# Shaping a minibinder against a DsrE family protein

The target was a protein of the DsrE family, possibly a single domain of it, and the binder was an 88-residue miniprotein.

Target sequence: MSSKLLVIIASGERETARTGLMYARNALRNGWMEDVKVVFFGPSESLVVEDDEVAGMARDVALAGESFACKAISDREGLSEGIGRLGVKVEYVGSIISNLIKDGYAPMVW

Starting binder sequence: DAKERLREAIRRARESIPRPAESPDELARRLQALLEEVATHLSAVDLPASDRRQLLAAYLIAREAVGDPGGAERLERFLDRIERVLAQ

The site was largely helical, with charged residues such as the target's R25, R29, R59 and D60 lying near its nonpolar A62, L63 and A64. The binder met this surface with its helices 2 and 3. All structures and outcomes here were computational predictions, untested by experiment.

Each mutant was made from, and compared with, the working design, meaning the best binder up to that point. Mutations always refer to the binder.

## The charged flanks of the site

With E36D+R53Y, predicted binding deteriorated sharply against the starting design. Binder E36 had rested against target R59 and made a backbone hydrogen bond with it, while binder R53 had lain along target R29. Aspartate shortened one side chain and tyrosine stiffened the other, but the mutant could not be placed reliably, and either change may have been responsible.

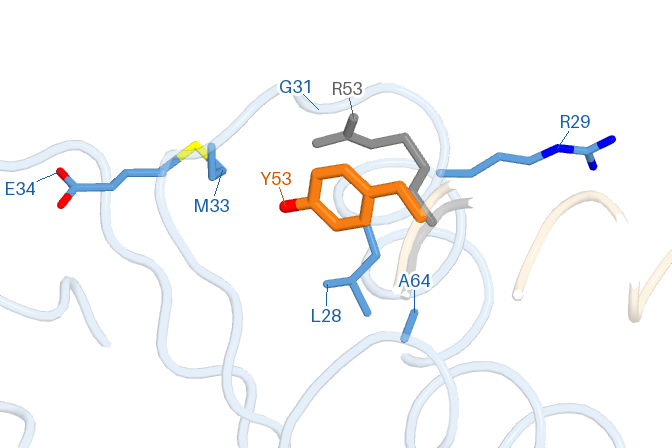
R53Y near target L28, R29 and E34, with the old side chain in gray, the new one in orange and target residues in blue. The close-ups each come from a single predicted structure, whose polar contacts are dashed; the text follows the consensus of the predictions, so the two can differ.

The L60Q substitution greatly reduced predicted affinity. Binder L60 had leaned on target R29, and with glutamine no dependable binding mode emerged. An arginine has a nonpolar stem beneath its charged tip, which leucine probably covered better than a polar amide could.

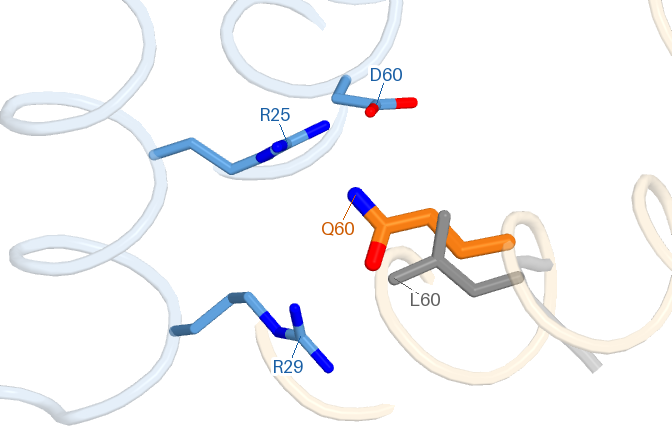
L60Q, overlaid on the earlier design's pose, with target R25, R29 and D60.

For R63Y, computed affinity fell steeply. Binder R63 had formed a salt bridge with target D60, although it also sat near the like charge of target R25. Tyrosine could not provide that ion pair, and the complex became uncertain, suggesting that the attraction had outweighed the repulsion.

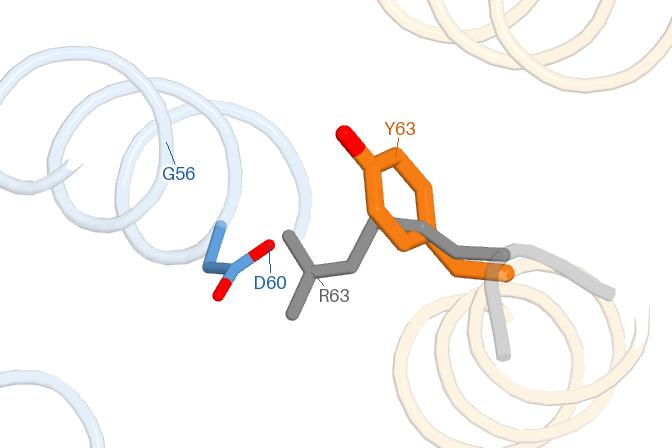
R63Y beside target G56 and D60.

With S43Q+R53E, modelled binding became much weaker, and no clear pose remained. Binder S43 had hydrogen-bonded to the backbone of target A62 and nestled against target G87, a close approach that a longer glutamine might not allow. Glutamate reversed the charge at binder position 53, beside target R29. Opposite charges might have been expected to help there, but the two effects could not be separated.

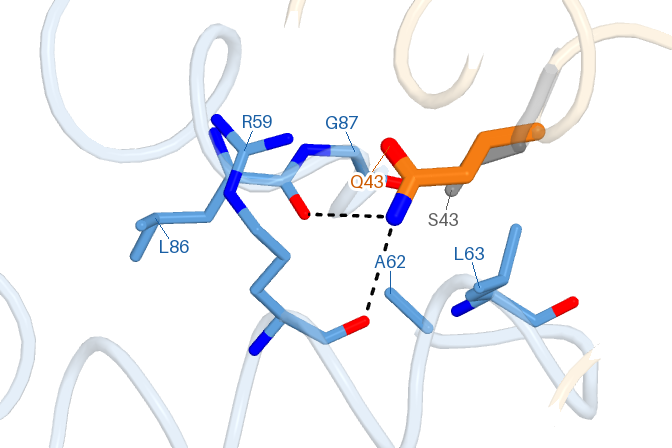
S43Q among target R59, A62, L63 and G87.

## The surface around target L63

The L42I+Y59V mutations lowered predicted affinity. Both original side chains had touched target L63. Isoleucine kept that contact, whereas the short valine only grazed target D60 and L63. Binder E36 gained a salt bridge to target R59 but lost its packing and backbone hydrogen bond there, and binder T40 lost its hydrogen bond to the same arginine. Binder L60 picked up contact with target R25. Poorer coverage of the target's leucine was a plausible cause, though neither mutation was tested alone.

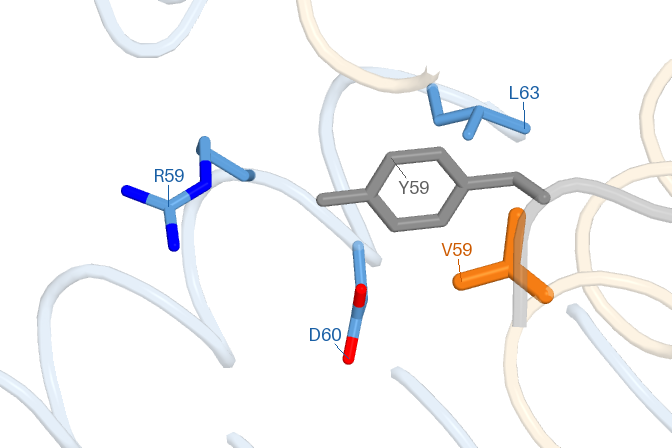
Y59V facing target R59, D60 and L63.

For L56I, expected affinity dropped far below that of the working design. Binder L56 had fitted among target R29, D60, L63 and A64, and its isomer gave no trustworthy complex. Isoleucine is just as hydrophobic but branches next to the backbone, so the problem was probably its shape or its poorer suitability for a helix.

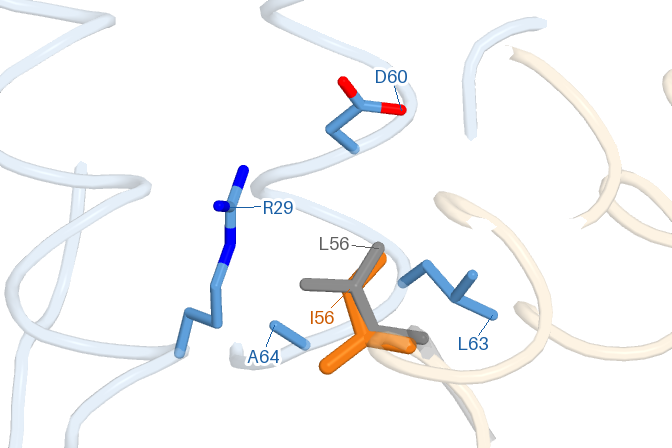
L56I among target R29, D60, L63 and A64.

With S43W, predicted binding worsened greatly, leaving the binder's position unresolved. Tryptophan removed the hydroxyl that had bonded to the backbone of target A62. Its large ring system was also likely too bulky for the spot beside target G87.

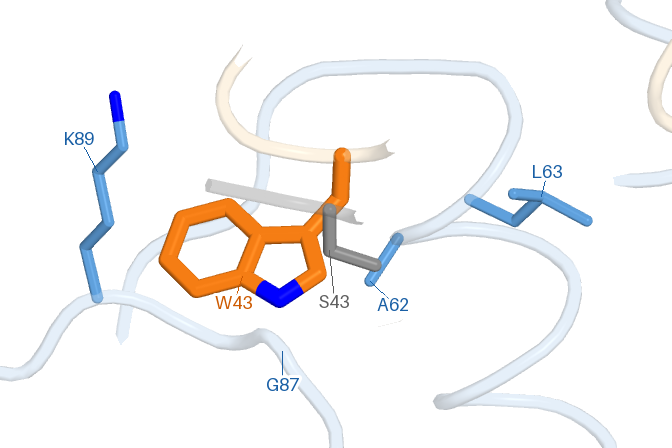
S43W near target A62, L63, G87 and K89.

The L42Q+R52I pair cut computed affinity severely, and no convincing complex formed. Binder L42 had made a nonpolar contact with target L63, while binder R52 had hydrogen-bonded to that residue's backbone and lain against target A64. The pair put a polar group at the nonpolar contact and a hydrocarbon in place of the hydrogen-bond donor. Either mismatch could have been costly.

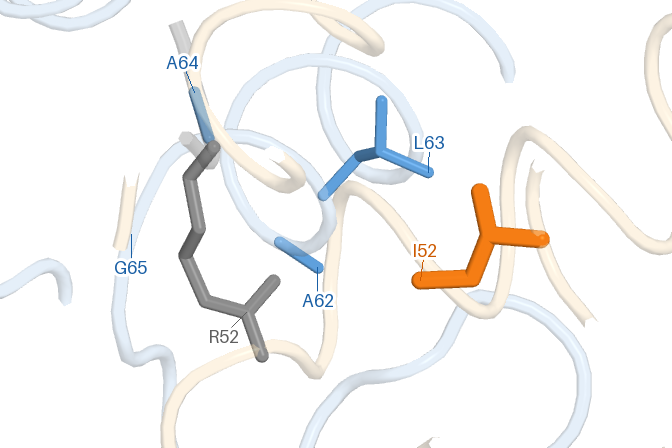
R52I, overlaid on the earlier design's pose, with target A62, L63, A64 and G65.

For Y59W, modelled affinity declined. Tryptophan kept the tyrosine's contact with target L63, reached target R59 and hydrogen-bonded to target D60. On helix 2, however, binder E36 lost its backbone hydrogen bond with target R59, binder T40 its packing against target R85, and binder S43 its contact with target G87. The larger ring seemed to make local gains at the expense of the neighboring helix's fit.

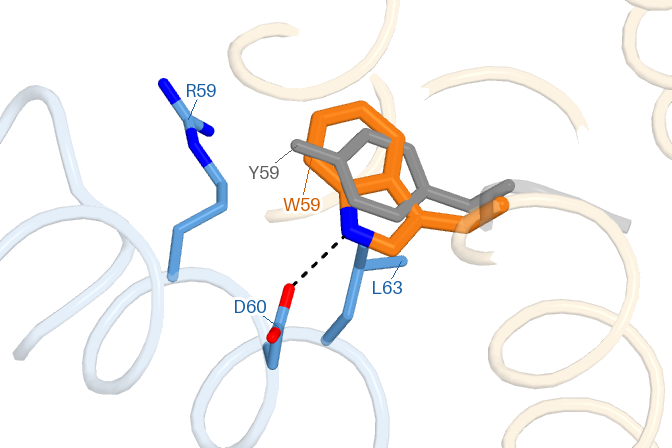
Y59W facing target R59, D60 and L63.

## The face of helix 2

With S43T, predicted binding weakened. Threonine sat against target A62, L63 and G87 but did not make serine's hydrogen bond to the A62 backbone. The added methyl group may have kept the hydroxyl from lining up.

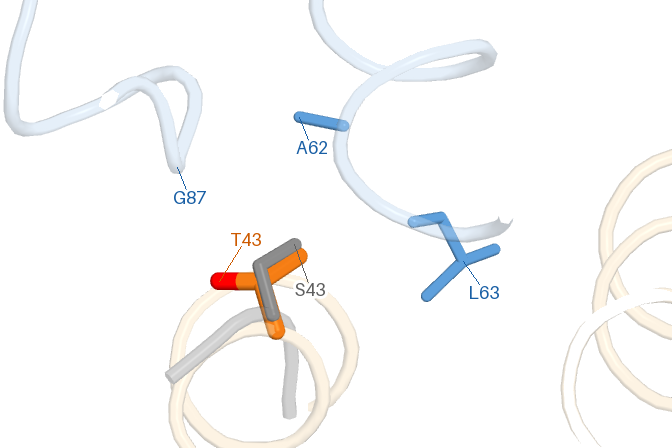
S43T against target A62, L63 and G87.

The S43D substitution caused a large loss of expected affinity, with no reliable pose. Aspartate is fairly small, but when charged it cannot donate a hydrogen bond to a backbone carbonyl, as serine had presumably done at target A62. Taken together, the mutants at this position pointed to a need for a very small, neutral donor.

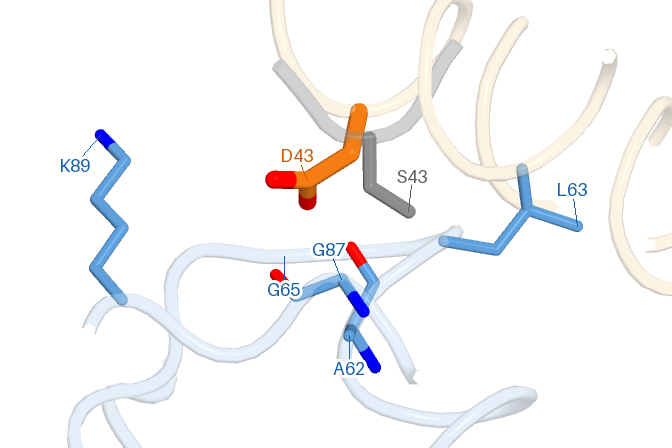
S43D near target A62, L63, G87 and K89.

For A39S, predicted affinity rose. Serine, like the alanine before it, only brushed target R59 and L63, so its own contacts did not explain the gain. One helical turn away, binder S43 acquired a hydrogen bond to the backbone of target L63, perhaps through a small shift in seating. This mutant became the working design.

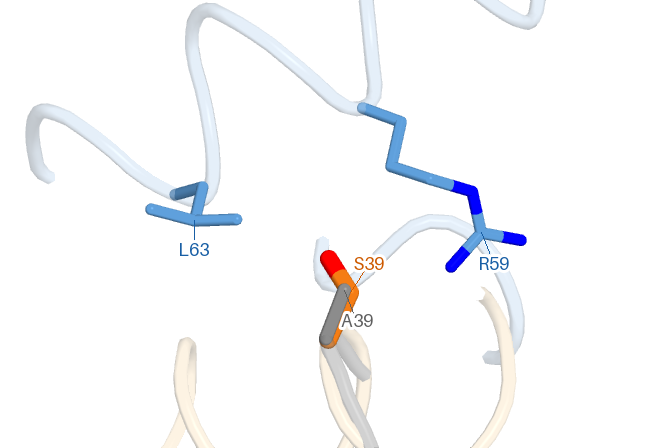
A39S beside target R59 and L63.

## The surface between target R29 and R59

With L60Q, now combined with S39, computed binding deteriorated markedly and again lacked a well-defined pose. In this working design, binder L60 had only skimmed target R29 and D60, too lightly to account for so large a loss. The leucine may also have supported the binder's own structure.

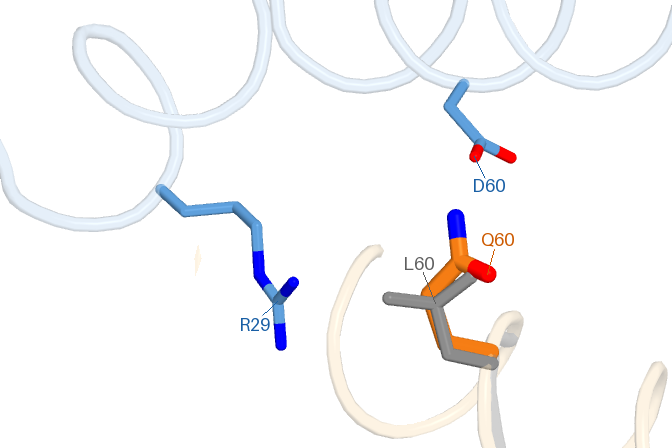
L60Q, overlaid on the earlier design's pose, with target R29 and D60.

The S39Q+L56Y mutations enhanced predicted affinity. Where serine had hardly reached the target, glutamine lay against its R59 and L63 and hydrogen-bonded to R59 and to the backbone of L86. Tyrosine retained leucine's contacts with target R29, D60 and A64 and extended to R25 and L63, its flat ring presumably suiting the arginines and nonpolar surface alike.

Elsewhere, binder R52 gained hydrogen bonds to the backbone of target A62 and G65 and settled against G65. Binder R63 no longer sat close to the like charge of target R25. Neither mutation could be credited alone, and both were carried forward in the new working design.

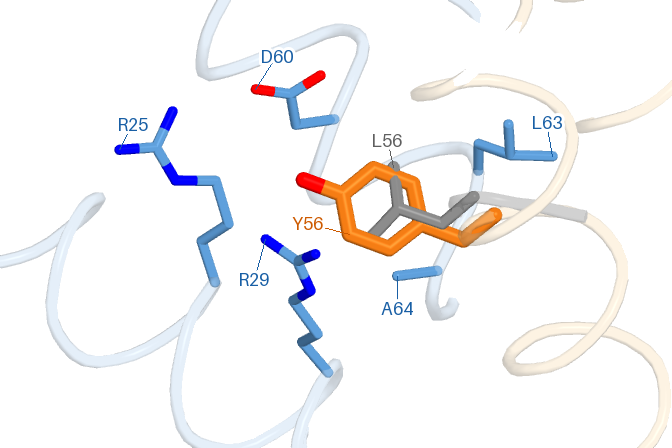
L56Y among target R25, R29, D60, L63 and A64.

For E36Q+Q39Y, modelled affinity plunged, and the binding mode became uncertain. Both positions had engaged target R59, binder E36 by a salt bridge among other contacts and binder Q39 by a hydrogen bond and packing. The mutant neutralized the first and put a rigid ring at the second, so this result alone could not divide the blame.

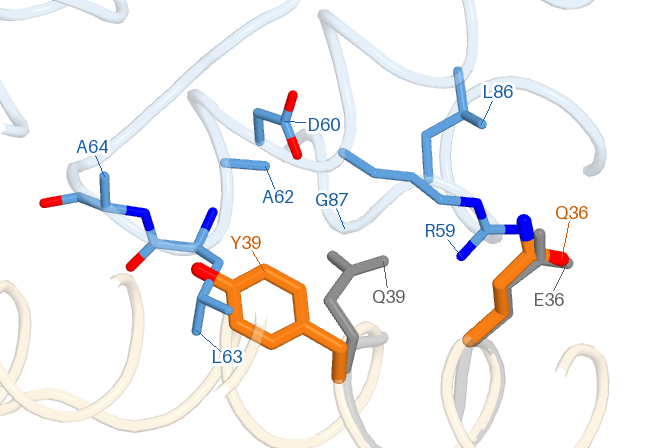
Q39Y and E36Q, overlaid on the earlier design's pose, with target residues including R59, L63 and L86.

## Polar contacts with target D60 and the backbone

With R63K, predicted binding weakened. Lysine preserved the salt bridge to target D60, and binder Y59 gained a hydrogen bond to that aspartate, but binder R52 lost its packing against target A64 and G65. Charge alone was apparently insufficient. Arginine's longer reach and broad guanidinium group may have held helix 3 in a better position.

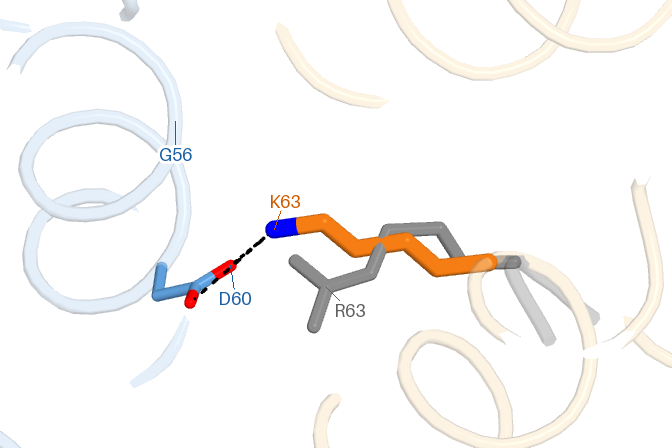
R63K beside target G56 and D60.

The R52Q+Y59N pair strongly reduced computed affinity and gave no credible pose. Binder R52 had hydrogen-bonded to the backbone of target A62, L63 and G65, a network that the shorter glutamine was unlikely to reproduce. Asparagine removed the ring that had covered target L63. Either loss might have been enough.

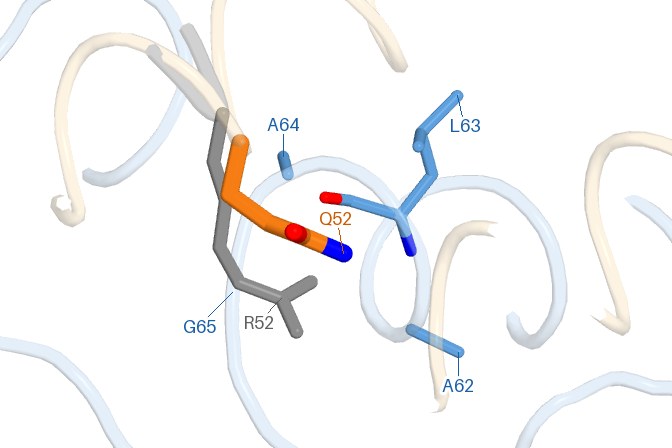
R52Q, overlaid on the earlier design's pose, with target A62, L63, A64 and G65.

For Q39Y alone, predicted affinity fell drastically, with no secure placement on the target. The earlier double mutant's loss therefore did not require E36Q. Alanine, serine and glutamine had all been accommodated at this position, so the ring was probably too bulky and rigid to follow glutamine's path past target R59 and L63 to the L86 backbone.

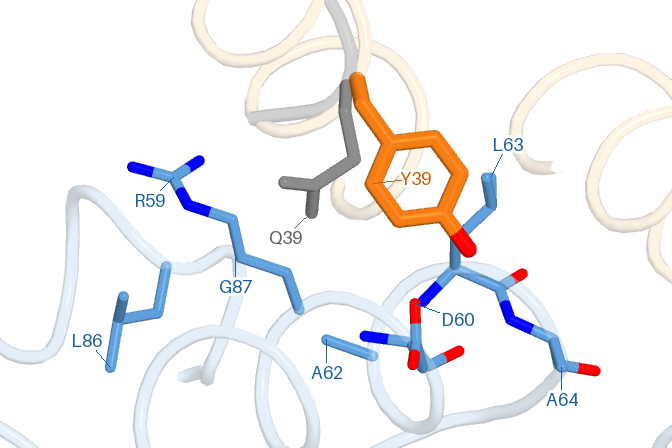
Q39Y, overlaid on the earlier design's pose, with target residues including R59, L63 and L86.

## What the target wants from a binder

The best design overall differed from the start by A39Q+L56Y, with position 39 having passed through serine. It was predicted to bind far better than the starting design, and its interface was modelled with confidence.

Final binder sequence: DAKERLREAIRRARESIPRPAESPDELARRLQALLEEVQTHLSAVDLPASDRRQLYAAYLIAREAVGDPGGAERLERFLDRIERVLAQ

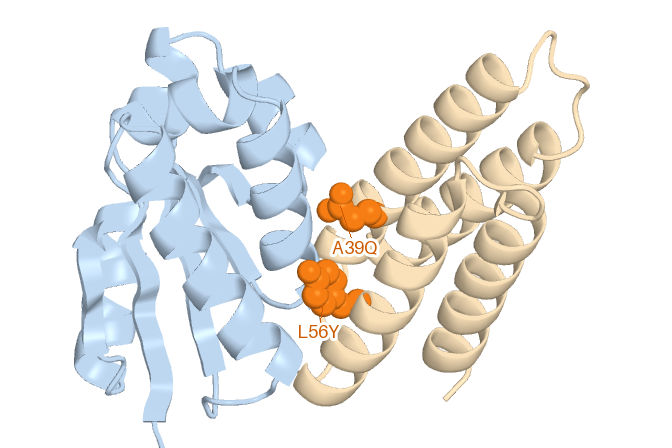
The final complex, with the target in pale blue, the binder in pale orange and the side chains that differ from the start as orange spheres.

On binder helix 2, the predictions favored a slender, flexible polar side chain at position 39, where glutamine linked target R59 to the L86 backbone, and a small hydroxyl at position 43, where serine bonded to the backbone of target A62. Binder E36 and T40 also engaged target R59, and binder L42 covered target L63, though none of these was changed on its own.

On helix 3, they favored tyrosine at position 56, tested only together with Q39, spanning the target's R25, R29, D60, L63 and A64. They also favored tyrosine at 59 against target L63, leucine at 60 beside target R29, and arginine at 63 paired with target D60. Binder R52 held the target's backbone from A62 to G65, and both double mutants that replaced it fared badly.

The changes the predictions disfavored were an aromatic ring at binder position 39, added bulk or negative charge at 43, isoleucine at 56, tryptophan at 59, glutamine at 60, and lysine or tyrosine at 63. Even conservative swaps often lowered predicted affinity, suggesting that this target wants side chains of the proper shape and reach as well as the proper chemistry.